Antibody variants against ribosomal protein uL24

How does an antibody grip a surface made largely of small or polar side chains and exposed backbone? Polar groups give up water when they are buried, so they need partners in return, and small side chains offer little to pack against. That is our problem on the strands and loops of large ribosomal subunit protein uL24 from Acinetobacter baumannii.

Here is the target: MAKIKKGDQVIVIAGKEKGKQGTVLSVSEDRVKVEGLNLVKKHQKPNRVTGAEGGIVTQEASLHISNVAILNATTQKADRVGYQVIDGVKTRVYKSTGESVAVAK

And here is the starting antibody Fv: VH: QVQLVQSGAEVKKPGASVKVSCKASGYTFTTSLLHWVRQAPGQGLEWMGYIAPLISKTKYAQNFQDRVTMTRDTSISTAYMELSRLRSDDTAVYYCARMRFLPGVYPDNYWGQGTTVTVSS VL: DIVMSQSPSSLSASVGDRVTITCKSSQSLQSSGINRNRLAWYQQKPGKSPKLLIYWASTRASGVPDRFSGSGSGTDFTLTISSLQPEDFATYYCQQFGDRWTFGQGTKLEIK

Backbone model:
Amino acid sequence: MAKIKKGDQVIVIAGKEKGKQGTVLSVSEDRVKVEGLNLVKKHQKPNRVTGAEGGIVTQEASLHISNVAILNATTQKADRVGYQVIDGVKTRVYKSTGESVAVAK
Amino acid sequence: QVQLVQSGAEVKKPGASVKVSCKASGYTFTTSLLHWVRQAPGQGLEWMGYIAPLISKTKYAQNFQDRVTMTRDTSISTAYMELSRLRSDDTAVYYCARMRFLPGVYPDNYWGQGTTVTVSS
Amino acid sequence: DIVMSQSPSSLSASVGDRVTITCKSSQSLQSSGINRNRLAWYQQKPGKSPKLLIYWASTRASGVPDRFSGSGSGTDFTLTISSLQPEDFATYYCQQFGDRWTFGQGTKLEIK
């Protein structure tokens, strides 16, 4: 079930961000944070000890994992993750094309 | 080490078919699409389509949809492009290419050497 | 299908010149929700396979000299060679890359 991983390219398939794509920043249980998506504003308090001024900070709020799908970069469409054993290693593949799922490093 | 080696030049008459092969080495054949691109003499690059070798899924450019067939044999890591009902304006160099455009990843940009197909009466 | 239009069709220039080639797409190449454009540039010399220069509109491919740069977004893109070298005389193609590919018609760069 952990088919979506940090670094994956995903597309939002439901909700207010539907149709937008981005890179997965983190995965936590049944939620994901995607770079630049579901942005919220958070008030950070000043820190008198460090001298930090505080202010309004924009950050990604999590999305439910059911609202995202792996993005097939070739087709530019939502896809599903399958598996293929390649050289003795279970490798994630895009189901629609059979290409390996590559992650930026 | 990735190599795409294509079959040799072909001379054909109008109305015939041609089948060009592309043998891949240096990577696992099923992990990437293979694209076919042609170039008529003095002309630009023209995309013909791709094959997804793992599942034998194809997508063809609209101009070629009714005449092109792309296949593969995974046991010998070879893709094929067959063009039927040849016309003189199908005279071109035919390339196979393996390329992937992923964010934050160097593209694997590999082209075959090209196969010259001449269609003449 | 997305149409790719290059300008100019040909140009003559001297070693050391700055040259600019433009490419326009009939539809936006920008991915939704991010500043990421599905546009590549290729160099091709006679009798040779195309060589990738730029991908994602502005990222140089491995081994491509710094004098090559790409810019633009949406529908308008530019390839710039900042100081032309003798080995740069070739034909240049832009390409949109998605499920289907489309190439521009090419720009032939000749020595003056």

Binder residues carry HC for the heavy chain or LC for the light chain, and unprefixed residues belong to the target. Numbering runs sequentially along each chain. Every structure and every effect on binding here comes from computation, not experiment. Each mutant is made from, and compared with, the best design so far, which we call the parent.

1. HC T31S + A52G + R100Q likely disfavors complex formation, and by a wide margin. In the parent, HC Thr31 pairs its backbone with that of Ser100, and HC Ala52 rests on Thr97. HC Arg100, in CDR-H3, forms a salt bridge with Glu99 and hydrogen bonds with Ser100. The mutant cannot be placed reliably on the target, so we have no new contacts to read. Losing the charge pair is a plausible cause, but the three mutations arrive together.

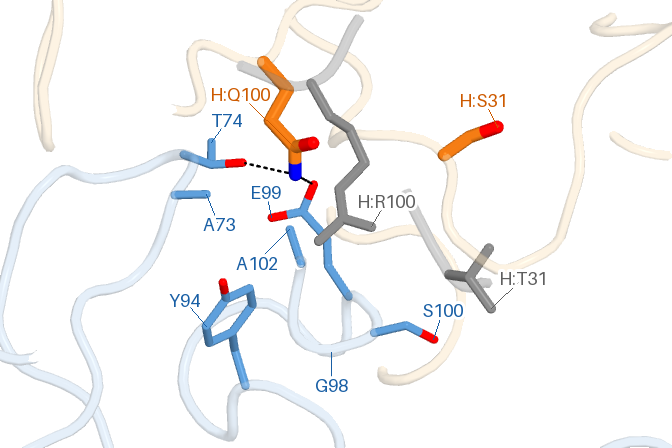
HC R100Q + T31S near Glu99 and Ser100, with old side chains gray, new ones orange and target residues blue. These views use one predicted model apiece and draw its polar contacts as dashes; the text counts only contacts that most of the models share.

2. HC T28L + L33N is worth a look, because it leaves predicted binding about where it was. In CDR-H1, HC Leu28 keeps the contact with Ile86 and reaches Asp87, while HC Asn33 adds hydrogen bonds to Glu99. Meanwhile HC Arg100 loses its salt bridge to that same glutamate, so gains and losses may cancel. We keep the parent.

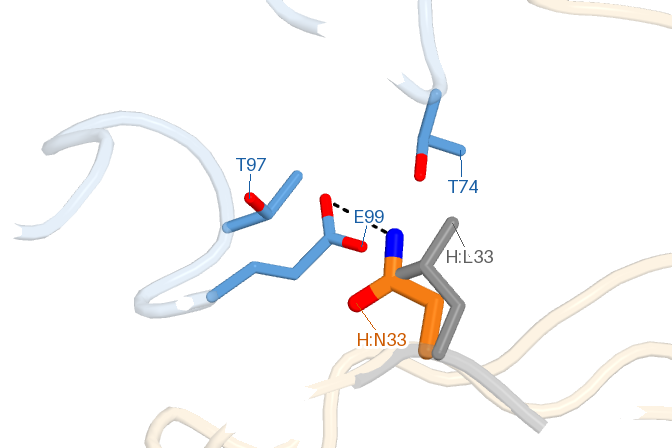
HC L33N beside Thr74, Thr97 and Glu99.

3. After HC L102T + LC I34S, predicted binding improves, and this becomes the parent. HC residue 102, in CDR-H3, only grazes Ala73 and Ala102 as either leucine or threonine. In CDR-L1, LC Ser34 largely gives up the isoleucine's packing on Gln21. Elsewhere, HC Tyr50 meets Thr74 and HC Val105 meets Ala102. Perhaps removing a greasy side chain from a polar patch helps, but the direct contacts do not explain the gain.

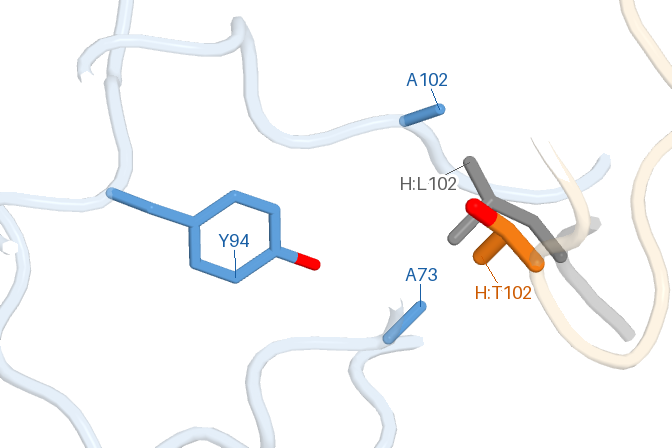
HC L102T with Ala73, Tyr94 and Ala102.

4. HC T31S + L33A + T102L is predicted to be slightly affinity-enhancing, and we carry all three forward. HC Ser31 keeps the backbone pairing with Ser100. HC Ala33 trades packing on Thr74 and Glu99 for a hydrogen bond from its backbone to Glu99. The restored HC Leu102 now nestles against Gln9, Leu71, Ala73 and Ala102. Since leucine here previously made little contact, the smaller CDR-H1 side chains may let the loops sit differently.

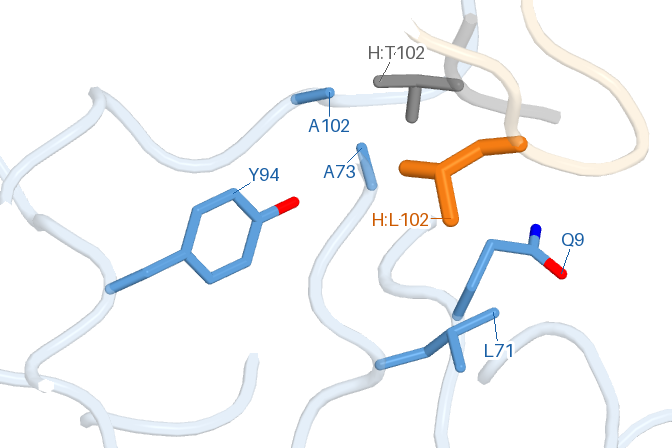
HC T102L among Gln9, Leu71, Ala73 and Ala102.

5. With HC F101W + LC S32Q + LC W56L, modelled affinity trails that of the parent. LC Gln32 turns a glancing contact into packing on Gly19 and Lys20 and a backbone bond with Gln21. But HC Trp101 loses the backbone pairing with Ala73, LC Leu56 in CDR-L2 drops a faint contact with Gln76, and the salt bridge from HC Arg100 disappears. The larger ring may unsettle CDR-H3, though it is not tested alone.

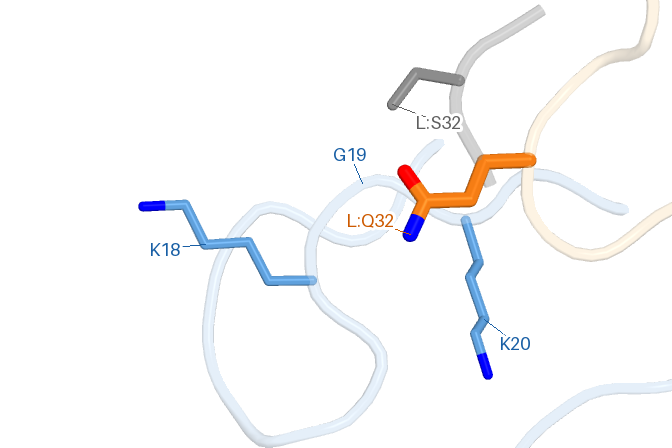
LC S32Q near Lys18, Gly19 and Lys20.

6. HC T30I + A52S is expected to disfavor complex formation. HC residue 30 stays at the fringe of the interface. HC Ser52, in CDR-H2, still touches Thr97 and adds a hydrogen bond to its backbone, and HC Asp108 gains a salt bridge with Lys105. These contacts do not account for the decline. One possibility is that burying the hydroxyl costs more than its bond repays.

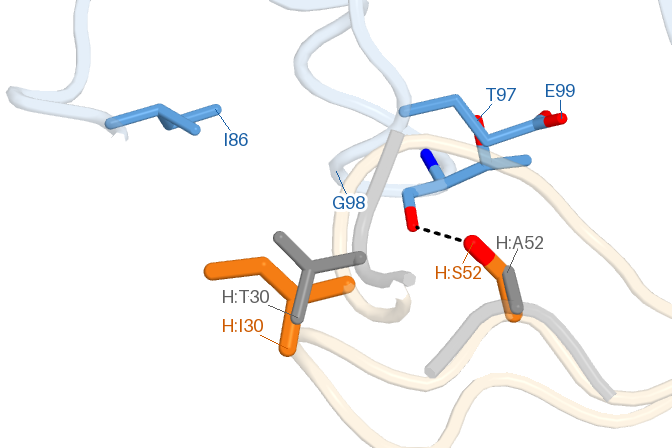
HC T30I + A52S with Ile86, Thr97, Gly98 and Glu99.

7. LC S34N + R36Y deserves a look, because it slightly improves computed binding. LC Ser34 has no lasting contact, whereas the asparagine lies against Lys20 and bonds to the backbone of Gln21. LC Tyr36 exchanges the arginine's hydrogen bond to Gln21 for packing on Gln21 and Gly22. An amide and a flat ring plausibly suit a strand whose backbone is so accessible. Both mutations pass into the new parent.

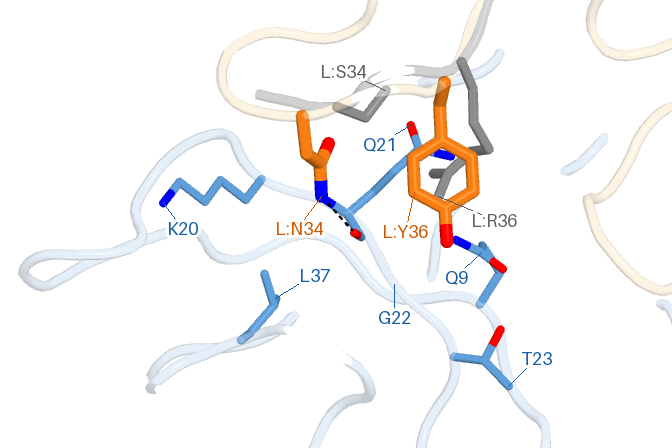
LC S34N + R36Y alongside Lys20, Gln21 and Gly22.

8. After HC S31K + HC D108Q + LC G98H, predicted binding remains comparable. HC Lys31 preserves the backbone pairing with Ser100 and extends to Ile86 and Lys105. HC residue 108 stays clear of the target, and LC residue 98 only brushes it. HC Leu102 and LC Trp56 lose packing on Ala102 and Gln76 respectively, which may offset the lysine's reach. The parent stands.

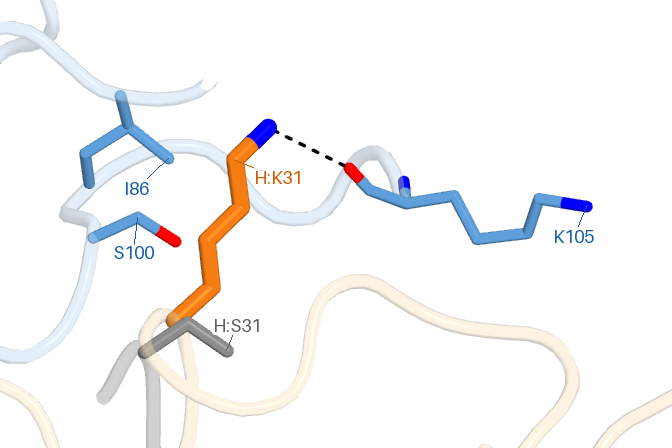
HC S31K with Ile86, Ser100 and Lys105.

9. HC T30K + LC R38H is modelled as affinity-preserving. HC Lys30 reaches Ile86, where the threonine merely skims Gly98 and Glu99, and LC His38 leans on Gln76 as the arginine does. That contact apparently does not need arginine's charge. Neither mutation is kept.

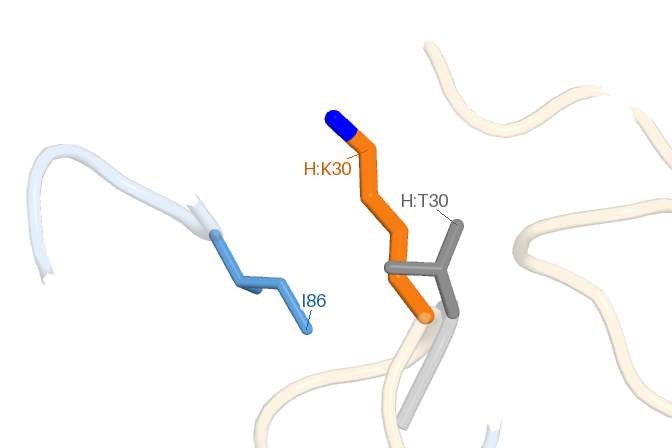
HC T30K beside Ile86.

10. With HC G104L + LC Y36M, predicted affinity roughly equals that of the parent. HC residue 104 hardly engages the target even as leucine. LC Met36 holds on to Gln21 but lets go of Gly22, while LC Ser31 and LC Gly33 gain bonds to the backbone of Gly19. A ring therefore seems dispensable at LC position 36, but we stay with the parent.

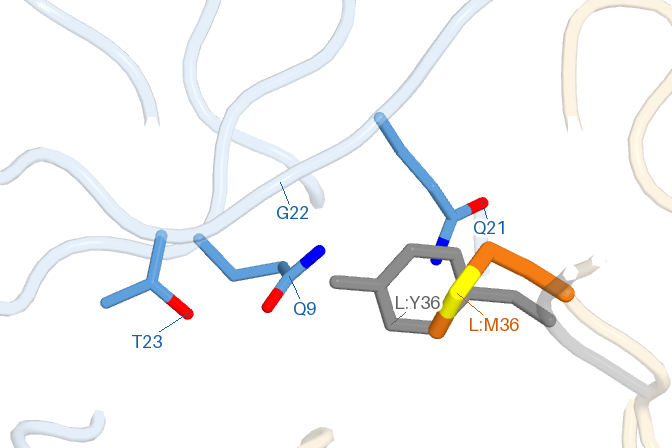
LC Y36M near Gln9, Gln21, Gly22 and Thr23.

11. HC I55Y + F101H likely works against complex formation. HC Tyr55 adds Gly98 to the existing contact with Thr97, and HC His101 retains the backbone bond to Gln76. The losses appear across the interface, where LC Asn34 parts from Lys20 and Gln21. That suggests a shift in how the Fv sits, though we cannot assign it to either mutation.

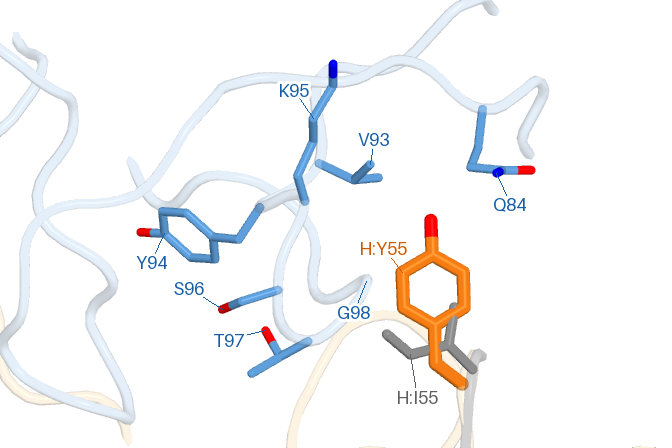
HC I55Y with Gln84, Ser96, Thr97 and Gly98.

12. HC L54Y + HC R100E + LC G33Q merits attention, because it severely impairs predicted binding. HC Tyr54 keeps the leucine's packing and adds a hydrogen bond to Gln84, and LC Gln33 makes firmer contact with Lys20. HC Glu100, however, loses both the salt bridge and the bond to the Ser100 backbone, and sets a negative charge next to Glu99. Replacing attraction with repulsion is the most likely explanation.

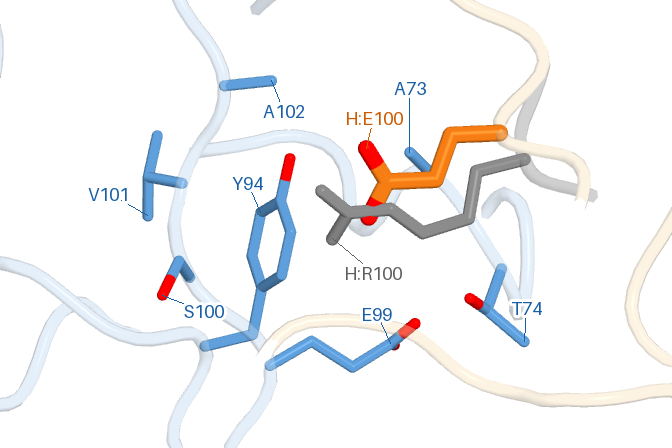
HC R100E among Ala73, Glu99 and Ser100.

13. After HC A52G + LC Y36F, modelled binding deteriorates. Without its methyl group, HC residue 52 scarcely reaches Thr97, and its neighbors HC Leu54 and HC Ile55 lose their packing too. LC Phe36 keeps Gln21 but not Gly22. Because the same loss was tolerated with methionine, suspicion falls on the glycine, which may loosen CDR-H2.

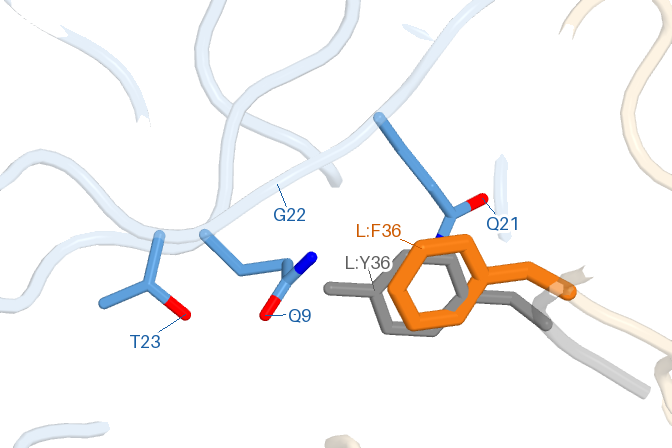
LC Y36F near Gln9, Gln21, Gly22 and Thr23.

14. HC R100H + LC S31G is computed to be affinity-lowering. HC His100 still touches Ala73 but no longer bonds to Glu99 or Ser100, as we might expect of a shorter, mostly neutral side chain. LC Gly31 loses the serine's contact with Gln21, and LC Asn34 loses its bond there as well. Both chains may contribute, although the result fits the other replacements of HC Arg100.

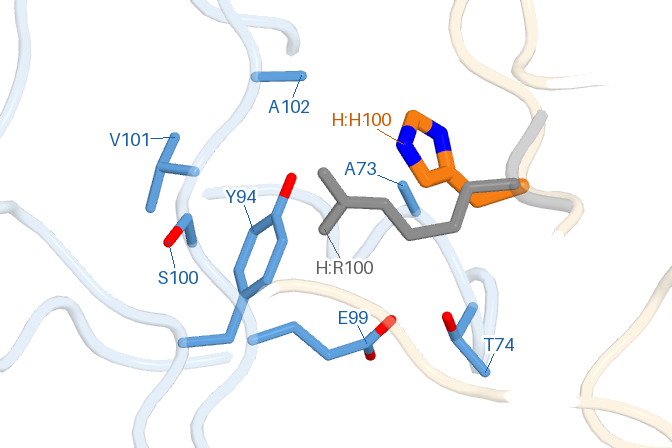
HC R100H among Ala73, Glu99 and Ser100.

15. With HC S32R + P103N, expected affinity is about level with that of the parent. HC Arg32 comes near Glu99 but, like the serine, only grazes it and forms no salt bridge. HC Asn103 loosens the proline's contact with Gln9 at little apparent cost. We keep the parent.

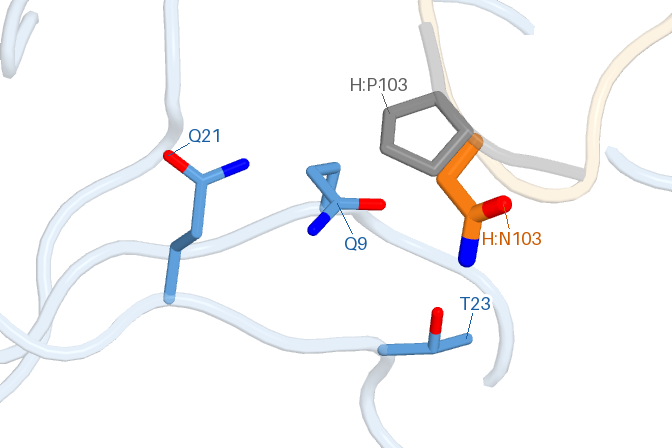
HC P103N with Gln9, Gln21 and Thr23.

The best design overall is therefore mutant 7, which has a confidently modelled interface and is predicted to bind far better than the start. It differs from the start by HC T31S + HC L33A + LC I34N + LC R36Y, with HC position 102 back at leucine.

Here is its sequence: VH: QVQLVQSGAEVKKPGASVKVSCKASGYTFTSSALHWVRQAPGQGLEWMGYIAPLISKTKYAQNFQDRVTMTRDTSISTAYMELSRLRSDDTAVYYCARMRFLPGVYPDNYWGQGTTVTVSS VL: DIVMSQSPSSLSASVGDRVTITCKSSQSLQSSGNNYNRLAWYQQKPGKSPKLLIYWASTRASGVPDRFSGSGSGTDFTLTISSLQPEDFATYYCQQFGDRWTFGQGTKLEIK

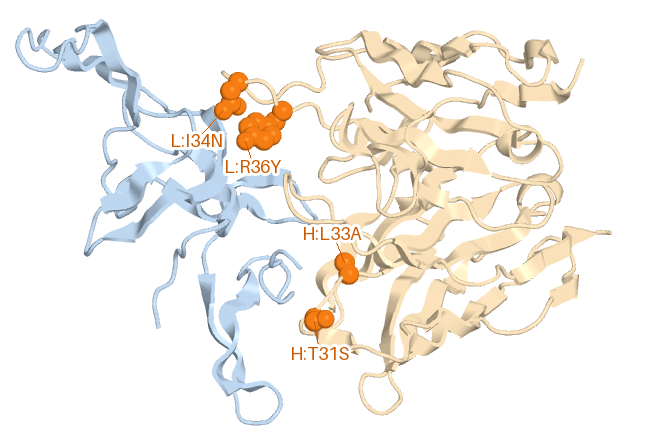
The whole final complex, with the target pale blue, the binder pale orange and side chains that differ from the start as orange spheres.

So what does this target want? Our mutations come in groups, so the answer for any one position is an inference. Above all, the predictions favor arginine at HC 100, pairing with Glu99 and bonding to the Ser100 backbone. Around it, they favor a small alanine at HC 33, backbone pairing from HC 31, where serine or lysine serves, and phenylalanine at HC 101, with HC Leu102 supplying nonpolar packing. Against Thr97 they prefer alanine at HC 52, supported by aliphatic HC Leu54 and HC Ile55. Along the strand from Gly19 to Gly22, they modestly favor an amide at LC 34 together with a packing side chain, tyrosine or methionine, at LC 36.

The predictions argue against glutamine, glutamate or histidine at HC 100, glycine or serine at HC 52, and tryptophan or histidine at HC 101. Extra positive charges in CDR-H1 bring no clear predicted gain, and added contacts at the rim do not rescue a design that has lost the arginine facing Glu99.